# Antibody recognition of an acidic helical surface on a DUF3791 protein

A surface that mixes carboxylates with nonpolar side chains poses a double problem for a binder. Covering its nonpolar groups releases water favorably, but covering its charges is costly unless they receive new polar partners. The largely helical site considered here, on a DUF3791 domain-containing protein from Prevotellaceae, is such a surface, and the binder is an antibody Fv. All structures are generated computationally, and all effects on binding are predicted from them rather than measured.

Target sequence: MDLTHNIIEYVNCCVGAFANRFKLTLAQSYAYLRRFKGIDFLIDCYAAEHTLSIEDVVEDIMLLCQKNGGRVGC

Starting Fv: VH: QITLKESGPTLVKPTQTLTLTCSFSGFSLSNYDMGVGWIRQPPGKALEWLALISLNVSKNHTTSLKTRLTISKDTSKNQVVLTMTNMDPVDTATYYCARVSLWGGNFAASIQIWGQGTTVTVSS VL: ELVLTQPPSVSAAPGQKVTISCSGSSSRIAKLPISWYQQLPGTAPKLLIYDNNKRPSGIPDRFSGSKSGTSATLGITGLQTGDEADYYCGTFERVDYKVVFGGGTELTVL

Predicted structure:
Amino acid sequence: MDLTHNIIEYVNCCVGAFANRFKLTLAQSYAYLRRFKGIDFLIDCYAAEHTLSIEDVVEDIMLLCQKNGGRVGC
Amino acid sequence: QITLKESGPTLVKPTQTLTLTCSFSGFSLSNYDMGVGWIRQPPGKALEWLALISLNVSKNHTTSLKTRLTISKDTSKNQVVLTMTNMDPVDTATYYCARVSLWGGNFAASIQIWGQGTTVTVSS
Amino acid sequence: ELVLTQPPSVSAAPGQKVTISCSGSSSRIAKLPISWYQQLPGTAPKLLIYDNNKRPSGIPDRFSGSKSGTSATLGITGLQTGDEADYYCGTFERVDYKVVFGGGTELTVL
Repeated sequence: MDLTHNIIEYVNCCVGAFANRFKLTLAQSYAYLRRFKGIDFLIDCYAAEHTLSIEDVVEDIMLLCQKNGGRVGC
Repeated sequence: QITLKESGPTLVKPTQTLTLTCSFSGFSLSNYDMGVGWIRQPPGKALEWLALISLNVSKNHTTSLKTRLTISKDTSKNQVVLTMTNMDPVDTATYYCARVSLWGGNFAASIQIWGQGTTVTVSS
Repeated sequence: ELVLTQPPSVSAAPGQKVTISCSGSSSRIAKLPISWYQQLPGTAPKLLIYDNNKRPSGIPDRFSGSKSGTSATLGITGLQTGDEADYYCGTFERVDYKVVFGGGTELTVL
């Protein structure tokens, strides 16, 4: 399997779900998740995260970003 | 065959810096999903998580230990080094390094294989 | 803060069964997998159960795990004197890149 391709598609899906949950544009969601280590987290933890519901993943990246100084979901 | 072994001094004095090396075989930290963790256990007490290092992640654990711990790796030598500054008698413990699987598949999000541990005593 | 609480000790006779509980302090625990570690006297811990209920190769099926909500349980049937050990539950908090351990449970086989 092409792991890199699957991870890229997954990250895009999560960016969209995060945007929808917190009423952000896709650009805002991506910039936020990149700045506060959300993208890095999704890549690092792909194996565990992609088996979860999208709602659980959005909560994980919300919590992760908050620990790194992000304020979305506060 | 996965093995890990801790090495370093078994006796240090208060205020000194402890340096422990984890030498491992049978896996590589160049592998995206592998990590080495450090855990300690004071005599007769519970396990305490210290730090994790992997290809992309280096994290010290608690606020109380965060400023005292440094973790580093040498991927070509299959070694991880833990440094803890300003040792105190309460830091007397057995120190373990262990392989952690970070993502999916077998043993994900668990400590798969532990080293035998090295006992470090901090006293004058 | 994520805390896992275990009873300090449990005991049962050889051949019997015992359960060891692991209670989480937060609803977060429901979303994280639980692992169990066995530490025989004088030895390093070893992985006994991962992902709530899965056994690594070499672990006999008389060891079992389950999880409901924020509580997890290790079950041991057909107790043997060689099962006397400390047992720890643990969970990997993905967002902190750390393992949180329970306080440990001392199993005595009487």

Binder residues are marked HC (heavy chain) or LC (light chain), and unmarked residues belong to the target. Numbering is sequential along each chain and follows no antibody scheme. Each variant is built from and compared with the incumbent, the best design so far.

In the starting model, LC R28 forms a salt bridge with D60 and rests on L63, while LC R94 bridges E49 and D60. LC K31 pairs with D56, and LC D96 with K67. LC V95 lies against F41, D60 and L64, and LC Y97 against C45. HC Y32 hydrogen-bonds to the backbone of D44, and HC W103 covers C45 and A47.

## The heavy-chain loops near D44 and A47

Introducing HC V57E and HC G104L decreases the predicted affinity for the target. HC V57 has no stable contact beforehand, HC G104 only grazes A48, and the variant cannot be placed reliably. A leucine may crowd the CDR-H3 loop, or a glutamate may be repelled by the acidic surface, but the effects cannot be separated.

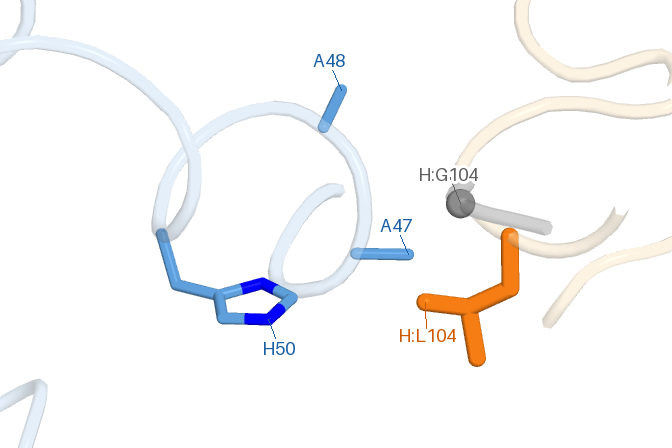
HC G104L is overlaid on the earlier pose near A47, A48 and H50, with the old side chain gray, the new one orange and target residues blue. Throughout, dashed lines are the polar contacts of just the one model drawn; the discussion ignores those that don't recur across predictions.

Our model suggests that the combination of HC Y32I, HC A109E and LC K98V hinders recognition of the target. Of the original residues, only HC Y32 makes a persistent contact, and an isoleucine side chain cannot reproduce its hydrogen bond to D44. The other substitutions make the binder more negative, which may be unfavorable here, although no dependable pose emerges to show it. The starting design remains the incumbent.

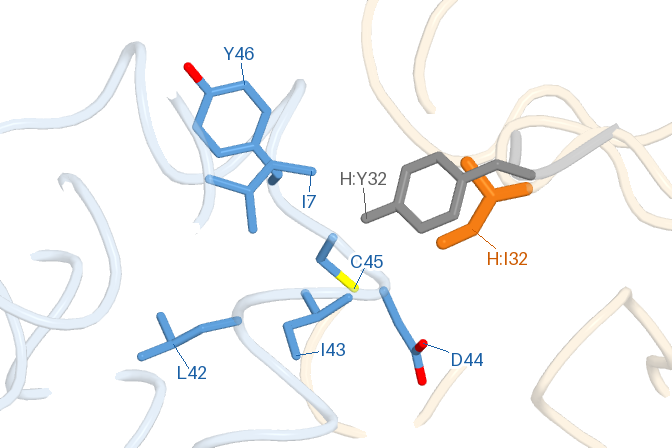
HC Y32I is overlaid on the earlier pose beside I7, I43, D44 and Y46.

Under HC G35A and HC W103G, the predicted affinity moves sharply upward. HC position 35 has no regular target contact in either form. Glycine at HC 103 gives up the indole's packing on C45 and A47 and merely brushes A47 and T51, yet HC Y32 gains packing against Y46 and H50. Meanwhile LC K31 loses its salt bridge, and LC D96 its packing on K67. Removing a bulky ring plausibly lets the heavy chain settle better, though the alanine may also contribute. This variant becomes the incumbent.

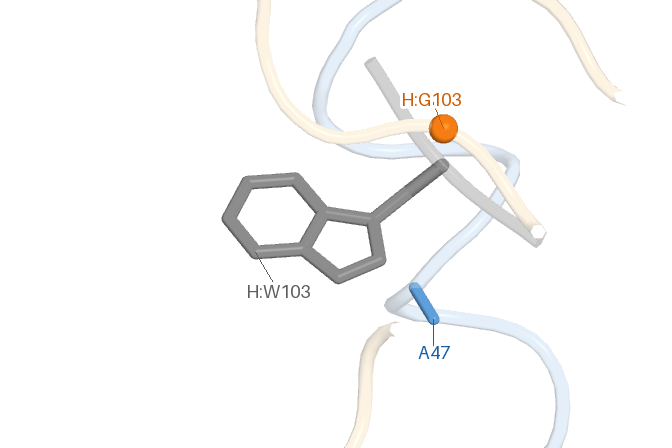
HC W103G is shown beside A47, with the earlier binder overlaid on the variant's pose.

## The light chain around D60

When HC Y32W and LC R28G are put into the binder, predicted affinity falls steeply. In the incumbent, HC Y32 lies among L3, Y46, A47 and H50, where tryptophan may be too large. Glycine at LC 28 can supply neither the charge that meets D60 nor the aliphatic stem that meets L63. Either could account for the absence of a well-defined pose.

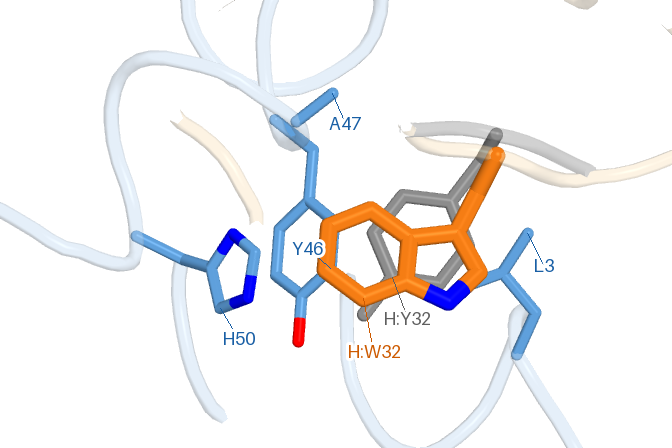
HC Y32W is overlaid on the earlier pose among L3, Y46, A47 and H50.

The model output for LC R28A with LC D96Y is greatly impaired binding. The alanine loses hold of D60 and L63, and the tyrosine leans on K67 without the charge pairing of aspartate. The binder also shifts: HC Y32 leaves Y46, A47 and H50 for I7 and I43, and HC S54 hydrogen-bonds to D44. The lost salt bridges may therefore help to set the orientation of the whole Fv.

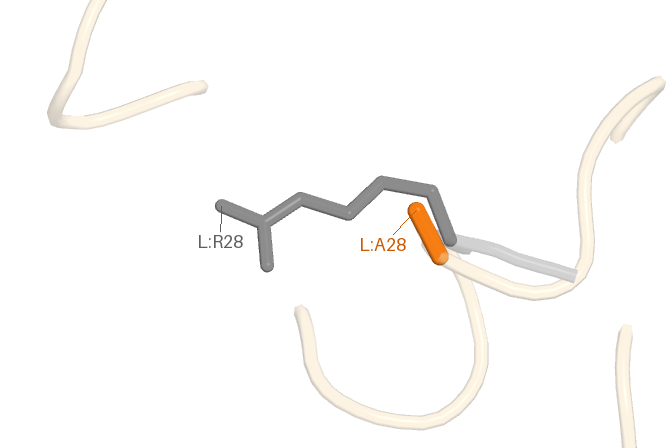
LC R28A is shown with the earlier binder overlaid on the variant's pose and no target residue near enough to draw.

If HC G104S, LC R28M and LC R94H are introduced, the computed verdict is severe impairment. HC G104 only skims T51, whereas both arginines pair with D60, and LC R94 also engages E49 and L52. Methionine is neutral and histidine is shorter and mostly uncharged, so these carboxylates probably lose their partners. No trustworthy pose is found.

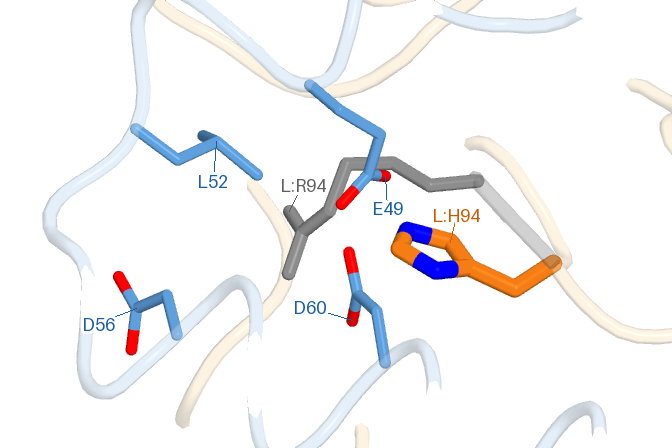
LC R94H is overlaid on the earlier pose near E49, L52, D56 and D60.

## The Y46 patch and the CDR3 loops

Introducing HC Y32I and HC G104S leaves the predicted affinity essentially unchanged, and the incumbent stays. Isoleucine retains L3 and Y46 while releasing A47 and H50, and serine touches T51 as lightly as glycine does. An aromatic ring thus seems dispensable at HC 32. The tolerance of serine also points to the arginine substitutions as the likelier cause of the preceding loss.

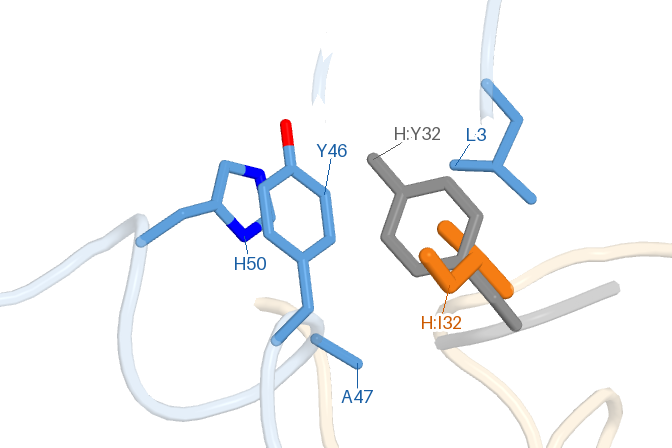
HC Y32I is shown with L3, Y46, A47 and H50.

Our model suggests that HC Y32F with LC F92P strongly hinders recognition. The first removes only a hydroxyl from the ring facing Y46, and LC F92 scarcely reaches A48, so the contacts do not explain the result. The variant has no settled pose, perhaps because proline distorts the CDR-L3 backbone that presents LC R94.

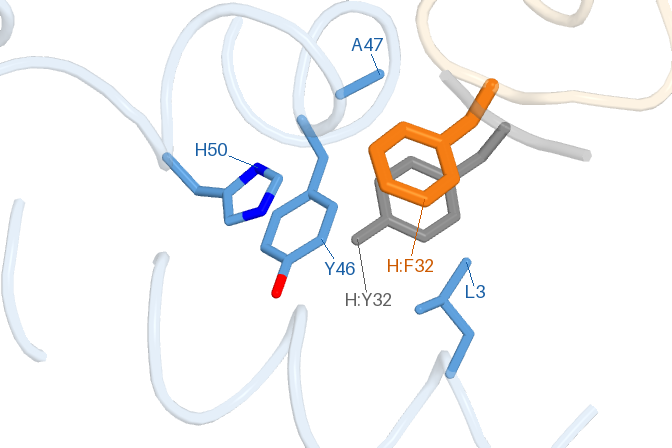
HC Y32F is shown with L3, Y46, A47 and H50.

Under HC Y32H and LC Y97G, the modelled affinity hardly moves, and neither substitution is retained. Of the tyrosine's partners, histidine keeps only A47, while glycine abandons the packing of LC Y97 on C45 and A48. LC V95 gains L63, and LC R94 loses its packing on D60. Neither tyrosine appears essential in this background, although compensating effects are possible.

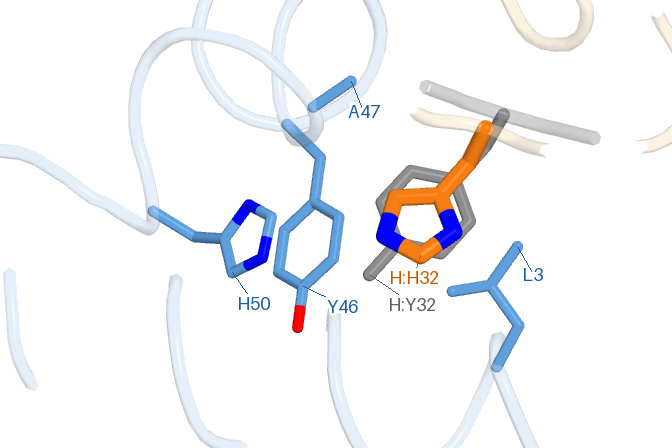
HC Y32H is shown with L3, Y46, A47 and H50.

When HC Y32H, HC G104L and LC R28L are put into the binder, expected affinity falls far below the incumbent's. The complex is too uncertain for new contacts to be read. Because histidine is tolerated in the preceding variant, suspicion rests on the leucines: one adds bulk beside T51, and the other cannot form a salt bridge with D60.

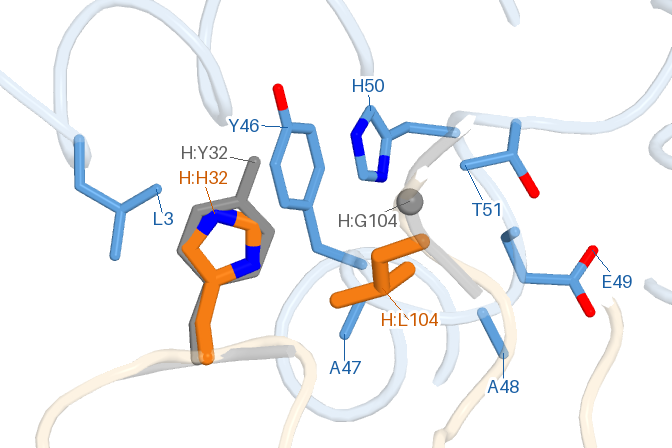
HC Y32H and HC G104L are overlaid on the earlier pose near L3 and the stretch from Y46 to T51.

For HC G105Y with LC R94Y, the model returns much poorer binding. HC G105 has no lasting contact, but its flexibility may matter to the loop. Tyrosine at LC 94 could in principle pack on L52 as arginine does, yet it offers E49 and D60 no positive charge. Without a credible pose, both explanations remain inferences.

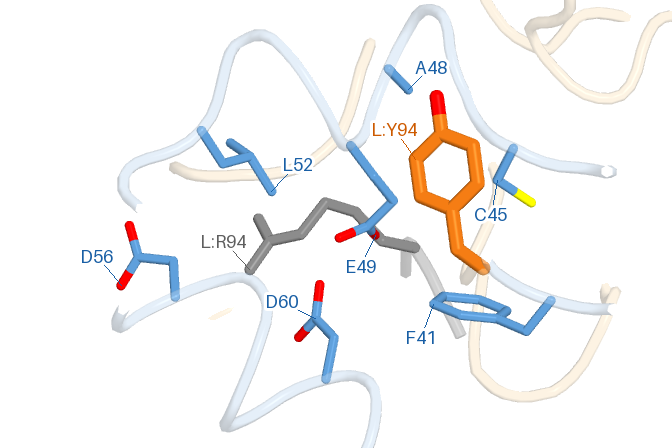
LC R94Y is shown with nearby target residues, including F41, E49, L52 and D60.

If HC N31A and HC Y32F are introduced, the predicted verdict is no appreciable change, so the incumbent stands. HC position 31 engages the target in neither form, and phenylalanine keeps Y46 and A47 while losing L3 and H50. This tolerance suggests that LC F92P drives the loss when paired with the same phenylalanine.

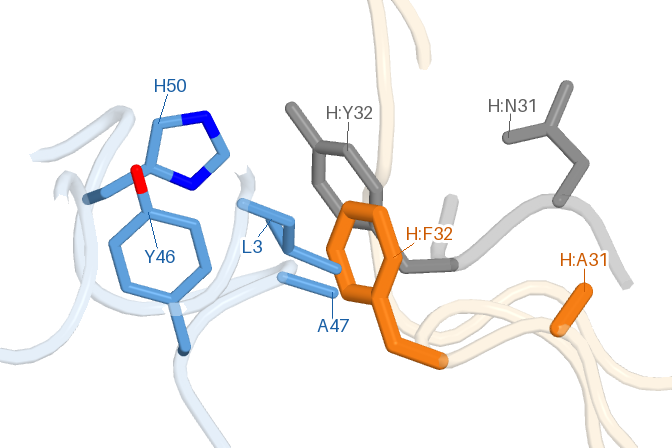
HC Y32F and HC N31A are shown with L3, Y46, A47 and H50.

Introducing HC L102I and HC G103H greatly decreases the computed affinity. In the incumbent, HC L102 rests on A47, and HC G103 lies just within reach of A47 and T51. The variant yields no reliable geometry. Restoring a ring at HC 103 may bring back the crowding suspected with tryptophan, although the β-branched isoleucine could also strain the loop.

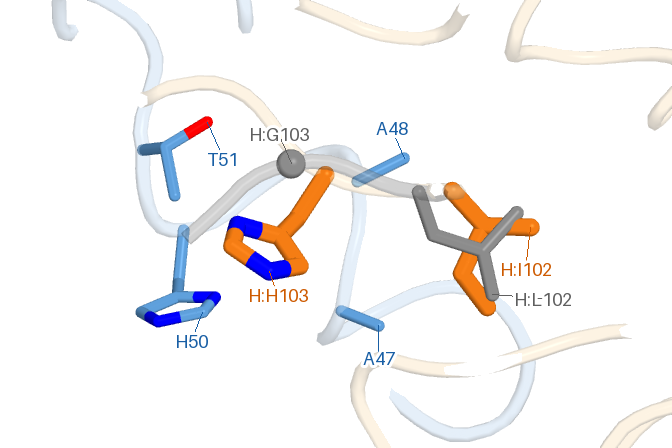
HC G103H and HC L102I are overlaid on the earlier pose near A47, A48, H50 and T51.

## CDR-H2 and the light-chain contacts

Our model suggests that HC Y32I, HC L55W and HC A109E together greatly enhance recognition. Where HC L55 has no consistent contact, tryptophan packs against I7 and I43 and hydrogen-bonds to the D44 backbone, a role suited to an indole's broad face and NH group. HC I32 retains L3 and Y46, and HC E109 newly reaches A48. HC N56 gains a hydrogen bond to D44, HC L102 forms a main-chain hydrogen bond with A48, and LC K31 recovers D56, although LC R94 loses packing on L52 and D60.

The tryptophan is the most plausible source of the gain, since its companions also occur in an earlier, poorer variant. That comparison involves another background and LC K98V, however, so it isolates nothing. All three substitutions pass into the new incumbent.

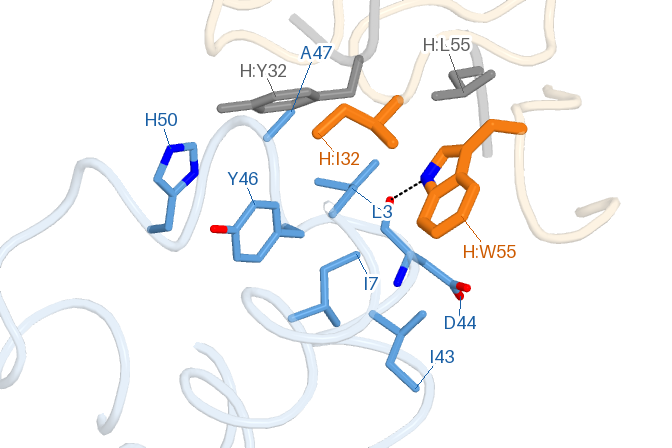
HC Y32I and HC L55W are shown with target residues including L3, I7, I43, D44 and Y46.

Under HC E109M and LC R28L, the predicted affinity moves sharply downward. Leucine forfeits the salt bridge to D60 and hardly reaches L63, while methionine makes only glancing contact with A48, T51 and L52. The hydrogen bonds of HC N56 and HC L102 disappear, as does the packing of HC W55 on I43. Renewed contact of HC L102 with A47 and of LC R94 with L52 apparently fails to compensate.

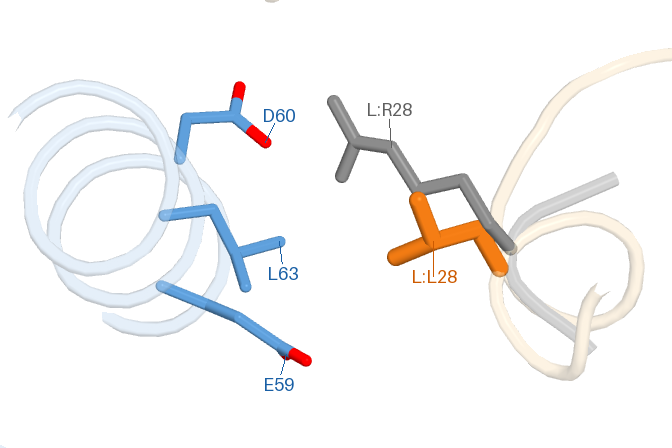
LC R28L is shown with E59, D60 and L63.

When LC R94Y and LC Y97R are put into the binder, modelled affinity falls heavily. In the incumbent, LC R94 bridges E49 and D60 and lies against F41, while LC Y97 covers F41, D44 and C45 and hydrogen-bonds to D44. The exchange preserves net charge but leaves the pose unresolved, which suggests that the charge must be in a particular place to be useful.

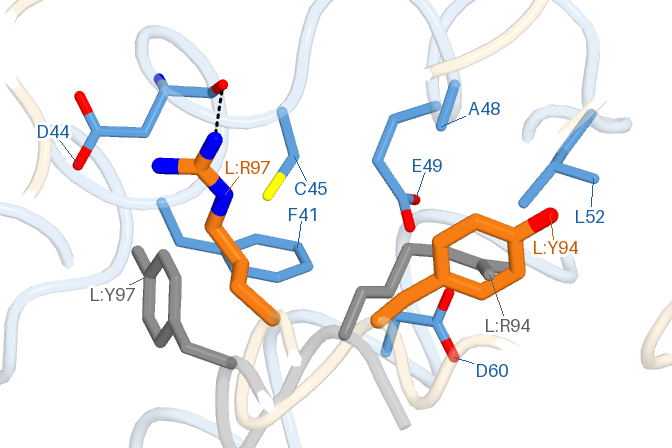
LC R94Y and LC Y97R are shown with target residues including F41, D44, C45, E49 and D60.

The model output for HC V57T with LC D96Y is impaired binding. Threonine loses the valine's packing on D44, and tyrosine again touches K67 without a salt bridge. HC S54, HC W55 and HC N56 make new contacts with D44, but the hydrogen bonds of HC N56 and HC L102 are lost, and HC I32 leaves Y46. Either the missing charge pair or the rearranged CDR-H2 could be responsible.

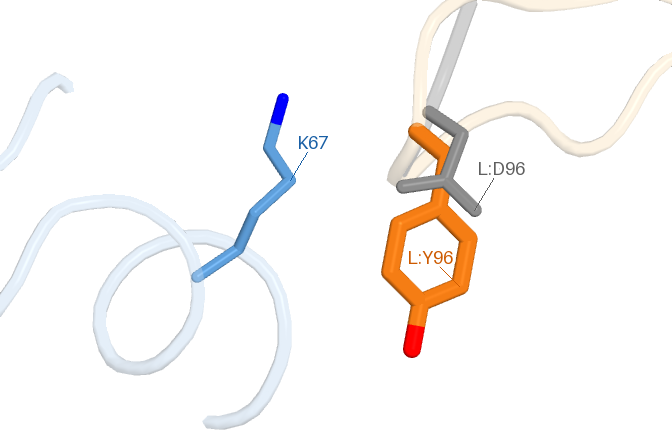
LC D96Y is shown beside K67.

## The interface as a whole

The best design carries HC Y32I, G35A, L55W, W103G and A109E, with an unchanged light chain. It is predicted to bind far better than the starting Fv, and its interface is modelled with confidence.

Final Fv: VH: QITLKESGPTLVKPTQTLTLTCSFSGFSLSNIDMAVGWIRQPPGKALEWLALISWNVSKNHTTSLKTRLTISKDTSKNQVVLTMTNMDPVDTATYYCARVSLGGGNFAESIQIWGQGTTVTVSS VL: ELVLTQPPSVSAAPGQKVTISCSGSSSRIAKLPISWYQQLPGTAPKLLIYDNNKRPSGIPDRFSGSKSGTSATLGITGLQTGDEADYYCGTFERVDYKVVFGGGTELTVL

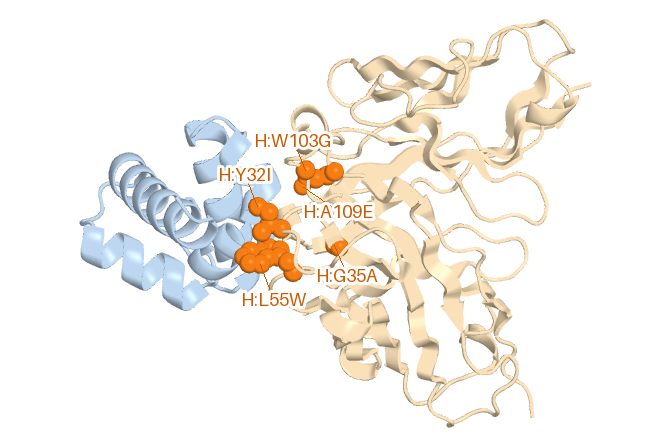
The whole final complex is shown with the target pale blue, the binder pale orange and the side chains that differ from the start as orange spheres.

The predictions favor a light chain that matches the target's charges position by position: arginine at LC 28 for D60, arginine at LC 94 for E49 and D60, and aspartate at LC 96 for K67. Every variant replacing one of these fares worse, although each also carries another substitution. LC K31 beside D56 and E59, and LC V95 against F41 and L64, complete this face but are untested.

On the heavy chain, the favored combination places tryptophan at HC 55 against I7, I43 and the D44 backbone, and glycine at HC 103, beside the main-chain bond from HC L102 to A48. HC A35 and HC E109 accompany these gains, with their own contributions unresolved. HC 32 is permissive, accepting tyrosine, phenylalanine, isoleucine or histidine near Y46 and A47. The predictions argue against neutralizing or relocating the light chain's paired charges and, more tentatively, against proline at LC 92 or bulky side chains at HC 103 to 105.